# Tuning an antibody Fv against a DinI-like protein

We begin with an antibody Fv, 227 residues across its heavy and light variable domains, set against a DinI-like family protein from Enterobacterales.

Starting design: VH: QVQLQQPGTELVKPGASVKLSCKASGYIFIFAPAHWVKQRPGQGLEWIGHINPFLGTPNYNEKFKRMATLTVDKSSSTAYMQLSSLTSEDSAVYYCARLGRKKRFYRDYWGQGTSVTVSS VL: EIQMTQTTSSLSASLGDRVTISCRASQDVSNRLNWYQQKPDGTVKLLIYYAKNLFSGVPSRFSGSGSGTDYSLTISNLEQEDIATYFCQQRFSGTYTFGGGTKLEIK

Target sequence: MLNIDIKFTERDIQGMPKGSMSALEKEIIKKIGIRYSDMILRVRKSSSQGINISGVKGEEKKQVMKAIEKIWEDDSWLPL

Modelled complex:
Amino acid sequence: MLNIDIKFTERDIQGMPKGSMSALEKEIIKKIGIRYSDMILRVRKSSSQGINISGVKGEEKKQVMKAIEKIWEDDSWLPL
Amino acid sequence: QVQLQQPGTELVKPGASVKLSCKASGYIFIFAPAHWVKQRPGQGLEWIGHINPFLGTPNYNEKFKRMATLTVDKSSSTAYMQLSSLTSEDSAVYYCARLGRKKRFYRDYWGQGTSVTVSS
Amino acid sequence: EIQMTQTTSSLSASLGDRVTISCRASQDVSNRLNWYQQKPDGTVKLLIYYAKNLFSGVPSRFSGSGSGTDYSLTISNLEQEDIATYFCQQRFSGTYTFGGGTKLEIK
Repeated sequence: MLNIDIKFTERDIQGMPKGSMSALEKEIIKKIGIRYSDMILRVRKSSSQGINISGVKGEEKKQVMKAIEKIWEDDSWLPL
Repeated sequence: QVQLQQPGTELVKPGASVKLSCKASGYIFIFAPAHWVKQRPGQGLEWIGHINPFLGTPNYNEKFKRMATLTVDKSSSTAYMQLSSLTSEDSAVYYCARLGRKKRFYRDYWGQGTSVTVSS
Repeated sequence: EIQMTQTTSSLSASLGDRVTISCRASQDVSNRLNWYQQKPDGTVKLLIYYAKNLFSGVPSRFSGSGSGTDYSLTISNLEQEDIATYFCQQRFSGTYTFGGGTKLEIK
């Protein structure tokens, strides 16, 4: 079972357009959730920045990380 | 205001390594990859690579993959590039840049560059 | 990796001229193509993004054209401040390669 936990600080959130965390969550579900329909995804505020990917190993984990990187670098999902 | 602070000069001997810094301010560091660009005197711009500061994942131009290592320190909003096994061909200005994204962050911002001189 | 070619390395023109600078990609880059100006003091500025869009604050005498593998930057009514080197850059792949540059001089 794929688990993705993405954490943003308050400073990060203040610099985002409103709705950015919800938009990121929706984009990850759209792009990754098709393949991993039972995925657990959290996009949340925290005292520290981070991403944790668990429940997959080796090459599969690398491919999930690459898919997230592609989403991150494509800004089409960010609210205007 | 977006700023990318780089040291002005570095003097190194052939065969040595140097670690260049790029301190960012005025934007959301974790959302914009930090890019590195080389320019030899009188020559064009060469893209070295970029690093995703949130994921910590670098992507390199194959030409530079064996000698450049990109890292970030998220707590200080600083990107680093280590250059190893330097030769005279590596004497250049090295820019860090935040290259704009499609919609929200399309404006590009460049550091002033660090002039690296490799001499005996 | 995608190669970007600017076959003209140096170009000399007169004030008021119209000049065109060409850039060719080794494969289709789907308009993910930017143009940059580097002034003699080393400062680098974005001129054109997504092949054809004028960046904010850039004079309207600059324009971009092309598609697929072939792109051009046109400067109409050349001014003294346009003395610079001009670079294309692709952003289609995970790499961000530049062309070799075209140095523009005013005679």

Every structure and every effect on binding described here comes from computation, not experiment. We number each chain sequentially, with no antibody numbering scheme. Binder residues carry H: or L:, and target residues have no prefix.

The starting design sits on the target through its heavy chain. In CDR-H1, H:I28 rests on G15, H:I30 and H:F31 meet F8, and H:P33 lies against E73. H:F31 also reaches M16 and W72, and the backbone of H:I30 hydrogen-bonds to W72. In CDR-H2, H:F54 covers I6, Q49, G50, I51 and W72, H:L55 leans on I51 and E69, and H:T57 hydrogen-bonds to E69. CDR-H3 brings the basic H:R101, H:K102 and H:K103 alongside D75.

Each variant is built on the best design so far, which we call the parent sequence, and is compared with it.

## 1. H:L55Y/H:R101L/H:R104S

Here we examine H:L55Y/H:R101L/H:R104S. Predicted binding is diminished, and we keep the parent sequence.

The variant has no reliable pose, so we reason from the old contacts. Tyrosine may be too bulky for the place H:L55 occupies against I51 and E69. Leucine cannot supply the hydrogen bond from the H:R101 side chain to the W72 backbone. H:R104 has no stable contact to lose, but two positive charges leave a loop facing acidic residues. We cannot separate these possibilities.

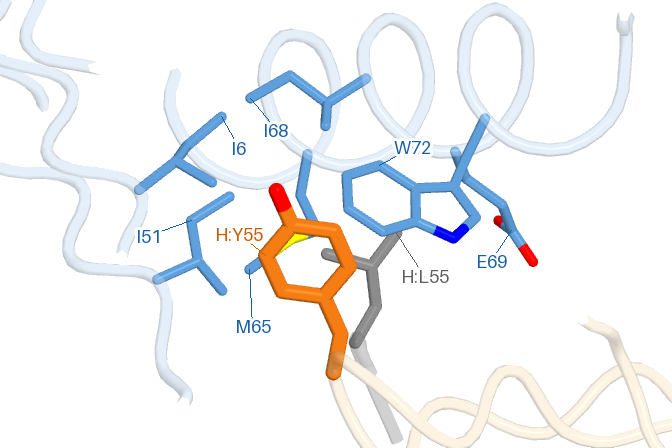
H:L55Y is overlaid on the parent pose near I51, E69 and W72, with the old side chain gray, the new one orange and target residues blue. Throughout, dashed lines are the polar contacts of just the one model drawn; the discussion ignores those that don't recur across predictions.

## 2. H:I28S/H:P33F/H:Y106K

Owing to H:I28S/H:P33F/H:Y106K, the complex is predicted to strengthen. This becomes the parent sequence.

At H:28, a nonpolar contact with G15 gives way to a hydrogen bond to its backbone. At H:33, proline touches only E73, while phenylalanine also reaches W72, plausibly covering more of that large nonpolar side chain. Neither residue at H:106 holds a contact. Elsewhere, H:F54 gains F8, and H:R104 meets L78 and bonds through its backbone to D75. The credit belongs to the mutations as a set.

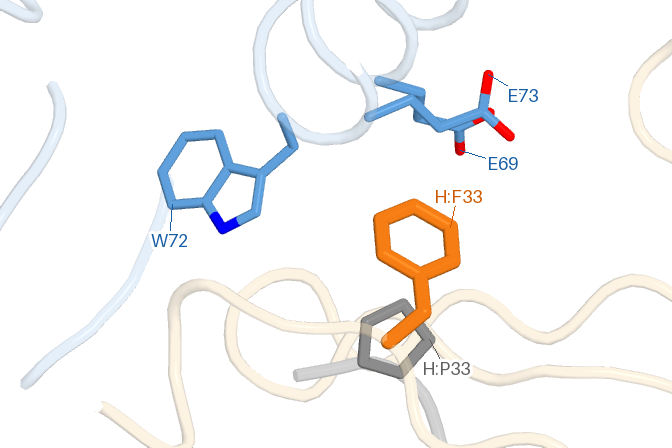
H:P33F is shown beside E69, W72 and E73.

## 3. H:I30K/H:F54S/H:K102R

Once H:I30K/H:F54S/H:K102R is made, the predicted interaction is severely undermined. The parent sequence stays.

No dependable pose emerges, but look at what we give up. H:F54 spans I6, F8, Q49, G50 and W72, and serine is far too small and polar to replace that ring. Lysine at H:30 puts a charge by F8, although D12 is also near. H:K102 bonds to D75 through its backbone, which arginine could do too. The first two mutations are therefore the likelier causes.

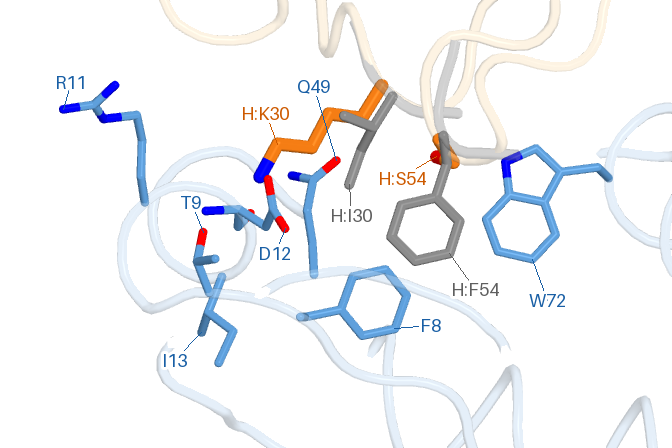
H:F54S and H:I30K are overlaid on the parent pose near F8, D12, Q49 and W72.

## 4. H:F33Y/H:L55I/L:Y96H

Against the target, the H:F33Y/H:L55I/L:Y96H variant is predicted to perform on par with the parent sequence, so we do not adopt it.

Tyrosine at H:33 keeps E73 but loses W72. Isoleucine at H:55 retains I51 and E69 and adds M65, as suits a similarly sized aliphatic side chain. In CDR-L3, histidine gives up the faint contact of L:Y96 with E73. Small gains and losses may be cancelling.

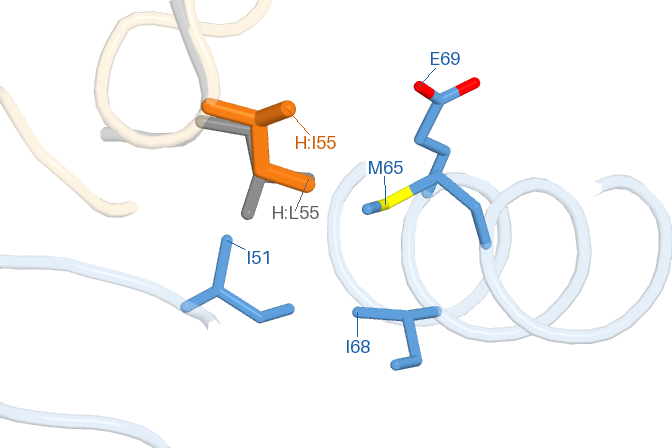
H:L55I is shown among I51, M65, I68 and E69.

## 5. H:R104Y

Now consider H:R104Y on its own. Predicted binding is essentially unaffected, and arginine stays.

Both side chains lie against P17 and L78, with tyrosine resting on P79 in place of L80. The hydrogen bonds to D75 and the P79 backbone survive, while H:R101 slips off E73 and H:K103 off S76. Apparently this position does not need a positive charge: a ring can lie along these loops about as well as arginine's long stem.

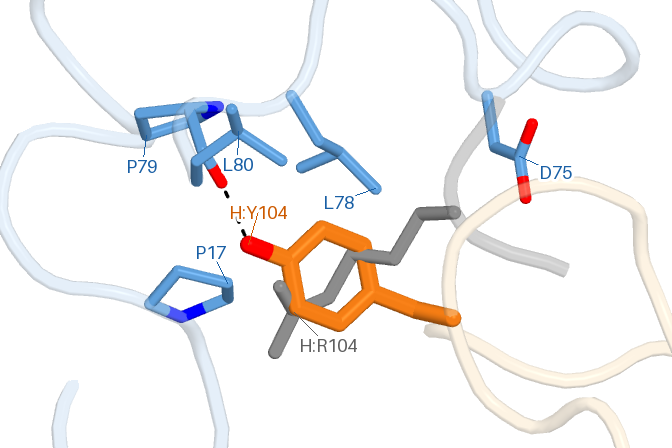
H:R104Y is shown with P17, D75, L78, P79 and L80.

## 6. H:F33K/H:R101T/H:R104K

With H:F33K/H:R101T/H:R104K, the modelled complex stays about as strong as before. We keep the parent sequence.

Lysine at H:33 trades W72 for a salt bridge with E73, which also gains a hydrogen bond from H:N52. Threonine at H:101 bonds to D75 but loses arginine's bonds to the W72 and E73 backbone. Lysine at H:104 keeps P17 and L78 without the old hydrogen bonds, and H:F31 loses F8. The new polar contacts may be offsetting the losses.

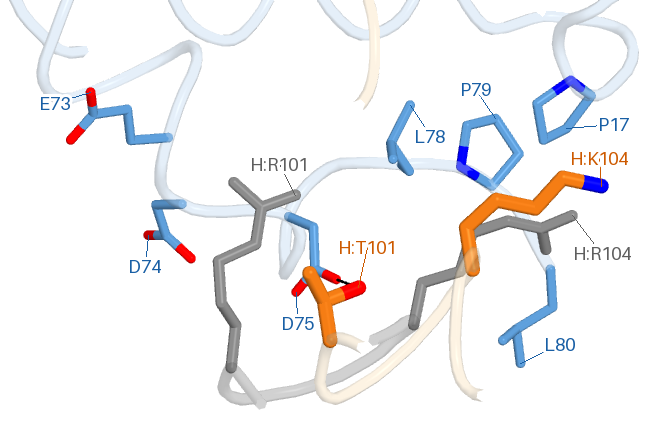
H:R104K and H:R101T are shown near P17, E73, D75 and L78.

## 7. H:L55N

Once H:L55N is made, the interaction is predicted to weaken, and leucine stays.

The pose is uncertain, but this time a single mutation is responsible. Asparagine is close to leucine in size, yet puts a polar amide where the parent sequence presses against I51 and E69. Together with the tolerated isoleucine, this suggests that the site prefers an aliphatic side chain, despite the neighboring glutamate.

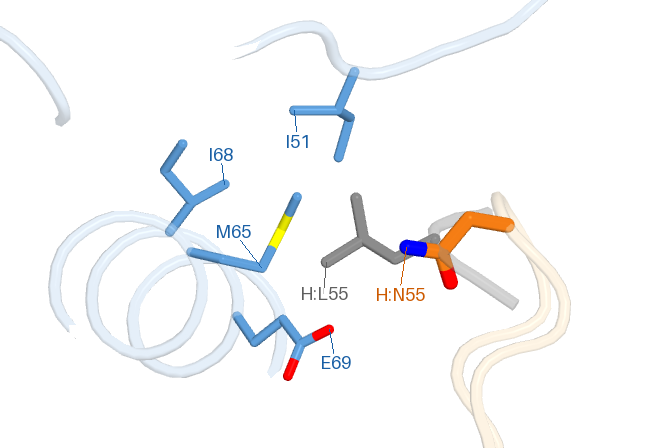
H:L55N is shown with I51, M65, I68 and E69.

## 8. H:F31L/H:R101Q/H:K102R

The H:F31L/H:R101Q/H:K102R variant is expected to bind about as well as the parent sequence, which we retain.

Leucine at H:31 holds M16 but loses F8 and W72. Glutamine at H:101 keeps only a hydrogen bond to the E73 backbone, and arginine at H:102 preserves the backbone bond to D75. The contacts do not explain why this thinner interface does no worse.

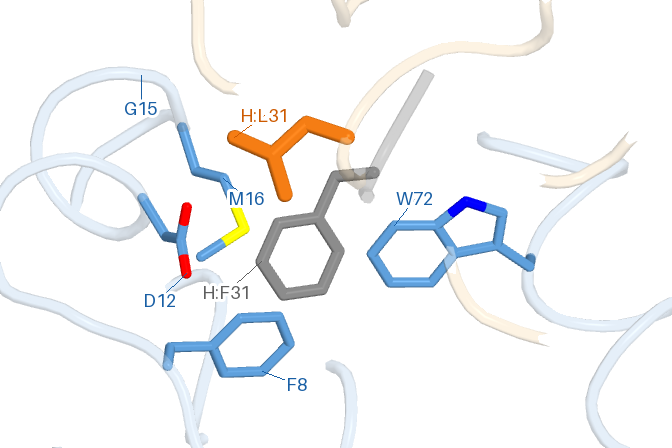
H:F31L is shown near F8, M16 and W72, with the old binder overlaid on the new pose.

## 9. H:F31I/H:R101Q/H:R104G

Here we examine H:F31I/H:R101Q/H:R104G. Predicted binding is again about level, and nothing is carried forward.

Isoleucine at H:31 likewise keeps only M16. Glutamine at H:101 now bonds to D75 through its backbone, while H:K103 loses its backbone bond there. Glycine at H:104 gives up arginine's contacts apart from a graze of L80. Meanwhile, H:F54 gains I51 and H:K102 gains S76. Neither arginine appears essential, perhaps because the loop can rearrange.

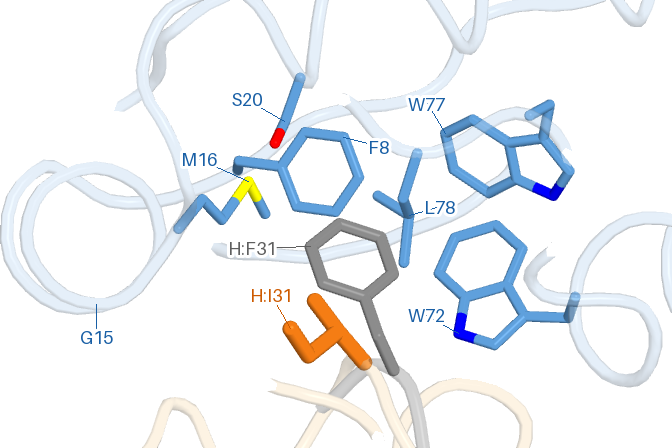
H:F31I is shown with F8, M16, W72, W77 and L78.

## 10. H:I30F/H:K102D/H:K103Y

Owing to H:I30F/H:K102D/H:K103Y, the complex is predicted to weaken. The parent sequence stands.

We have no trustworthy pose here. Phenylalanine could crowd the space H:I30 fills against F8 and D12. Aspartate at H:102 brings a negative charge beside D75. Tyrosine at H:103 replaces a lysine that lies on S76 and L80 and bonds to the backbone of S76 and L78. Crowding, repulsion and lost bonds are all plausible.

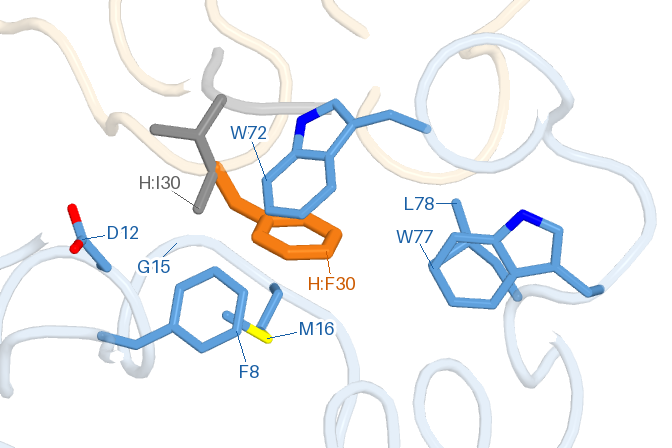
H:I30F is shown among F8, D12, M16 and W72.

## 11. H:F105L

Once H:F105L is made, the predicted interaction is strengthened, and we have a new parent sequence.

Phenylalanine only brushes L78, and leucine makes no lasting contact. Elsewhere, H:S28 gains a backbone-to-backbone hydrogen bond with G15, and H:F54 picks up I51. Yet H:K102, H:K103 and H:R104 all lose their backbone bonds to D75. The smaller residue may let the binder settle differently, but the contacts offer no direct explanation.

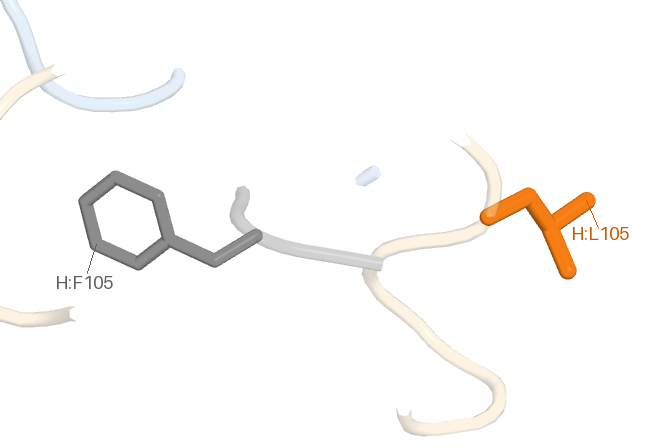
H:F105L is shown with the old binder overlaid on the new pose and no target residue close enough to draw.

## 12. H:K103E

Against the target, the H:K103E variant is predicted to perform worse than the parent sequence, so lysine stays.

Lysine rests on S76, whereas glutamate finds no stable partner. H:F54 also loses I51, although H:F31 gains S20. The likely problem is reversing a charge near the acidic stretch from E73 to D75. That would also fit the earlier variant containing H:K102D.

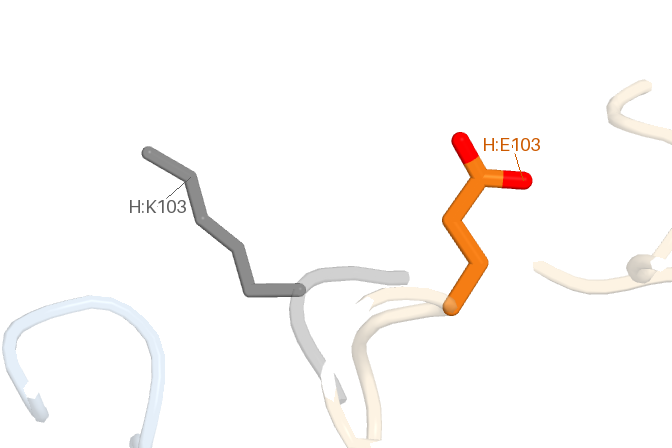
H:K103E is shown with the old binder overlaid on the new pose and no target residue close enough to draw.

## 13. L:S93Y

Now we turn to L:S93Y, in CDR-L3. Predicted binding is diminished, and we keep serine.

Neither side chain engages the target steadily. H:K103 and H:R104 recover their backbone bonds to D75, while H:S28 loses its backbone-to-backbone bond with G15 and H:F31 loses L78. The effect seems indirect, and its cause is unclear. Notice that restoring the D75 bonds does not guarantee a gain.

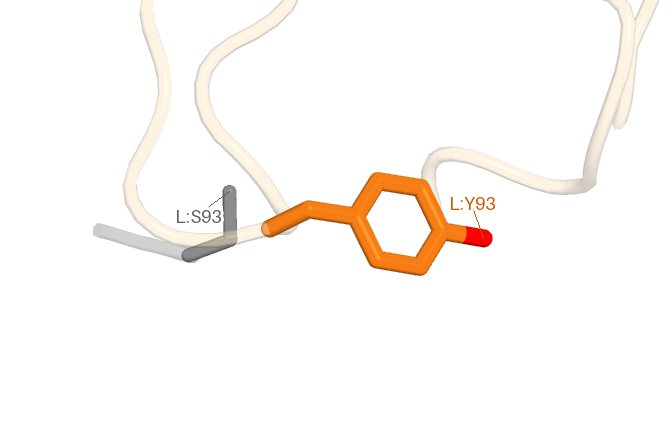
L:S93Y is shown with no target residue close enough to draw.

## 14. H:I30A/H:N52S/H:G100L

Owing to H:I30A/H:N52S/H:G100L, the complex is expected to strengthen. This is our new parent sequence.

Alanine at H:30 keeps F8 and the backbone bond to W72, and also touches D12. Serine at H:52 only grazes W72, where asparagine rested against it. H:100 has no stable contact before or after. Around them, H:F31 reaches L24, H:L55 reaches W72, and H:H50 hydrogen-bonds to E73, though H:F54 loses I51 and contacts with G15 and S76 are lost. Smaller side chains may let their neighbors seat more closely, but no mutation here is tested alone.

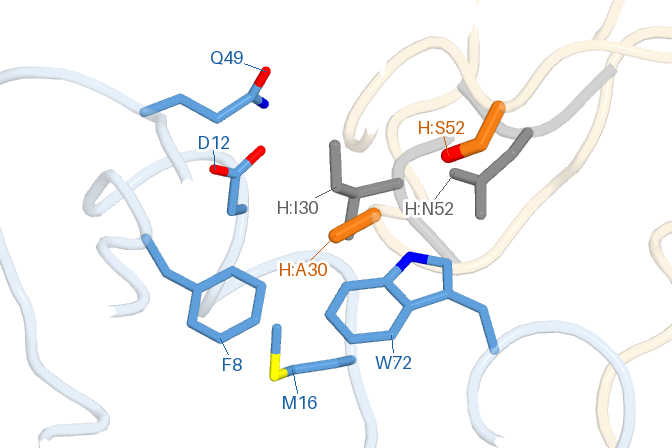
H:I30A and H:N52S are shown near F8, D12, Q49 and W72.

## 15. H:K102G

Once H:K102G is made, the predicted interaction is strengthened, and we carry it forward.

Lysine lies against D75 and S76, while glycine hardly touches D75. However, H:K103 and H:R104 regain their backbone bonds to D75, and H:N59 bonds to E69, as H:R101 loses its bond to the E73 backbone. Glycine's flexibility may help the loop present its backbone to the aspartate. Since arginine is tolerated here and glycine improves matters, positive charge at H:102 seems dispensable.

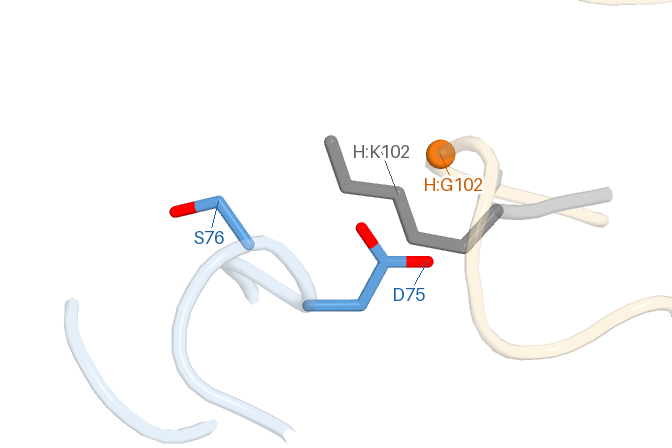
H:K102G is shown beside D75 and S76.

## What this target wants from a binder

The best design carries H:I28S/H:I30A/H:P33F/H:N52S/H:G100L/H:K102G/H:F105L/H:Y106K, with the light chain unchanged. Its modelled interface is confident, and it is predicted to bind far better than the starting design.

Final design: VH: QVQLQQPGTELVKPGASVKLSCKASGYSFAFAFAHWVKQRPGQGLEWIGHISPFLGTPNYNEKFKRMATLTVDKSSSTAYMQLSSLTSEDSAVYYCARLLRGKRLKRDYWGQGTSVTVSS VL: EIQMTQTTSSLSASLGDRVTISCRASQDVSNRLNWYQQKPDGTVKLLIYYAKNLFSGVPSRFSGSGSGTDYSLTISNLEQEDIATYFCQQRFSGTYTFGGGTKLEIK

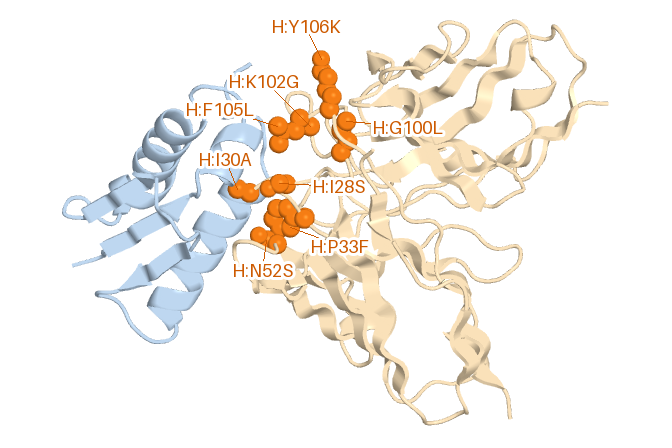
The whole final complex is shown with the target pale blue, the binder pale orange and the side chains that differ from the start as orange spheres.

The predictions favor a nonpolar core around F8, I51 and W72. H:F54 touches all three, with an aliphatic H:L55 beside it. H:F31 extends across M16, L24, W77 and L78, and H:F33 covers W72 and E73. There is some latitude: variants with leucine or isoleucine at H:31, or tyrosine or lysine at H:33, hold level. Small residues at H:28, H:30 and H:52 accompany gains, though always alongside other mutations.

For the acidic residues, the predictions favor hydrogen-bond donors: H:T57 and H:N59 for E69, H:H50 and L:Y96 for E73, and the backbone of H:103 to H:105 for D75. Glycine at H:102 and leucine at H:105 each help as single mutations, while H:101 and H:104 accept varied side chains.

The predictions argue against asparagine at H:55, glutamate at H:103 and tyrosine at L:93. With less certainty, because they appear only in combinations, they also disfavor serine at H:54, tyrosine at H:55 or H:103, lysine or phenylalanine at H:30, and aspartate at H:102.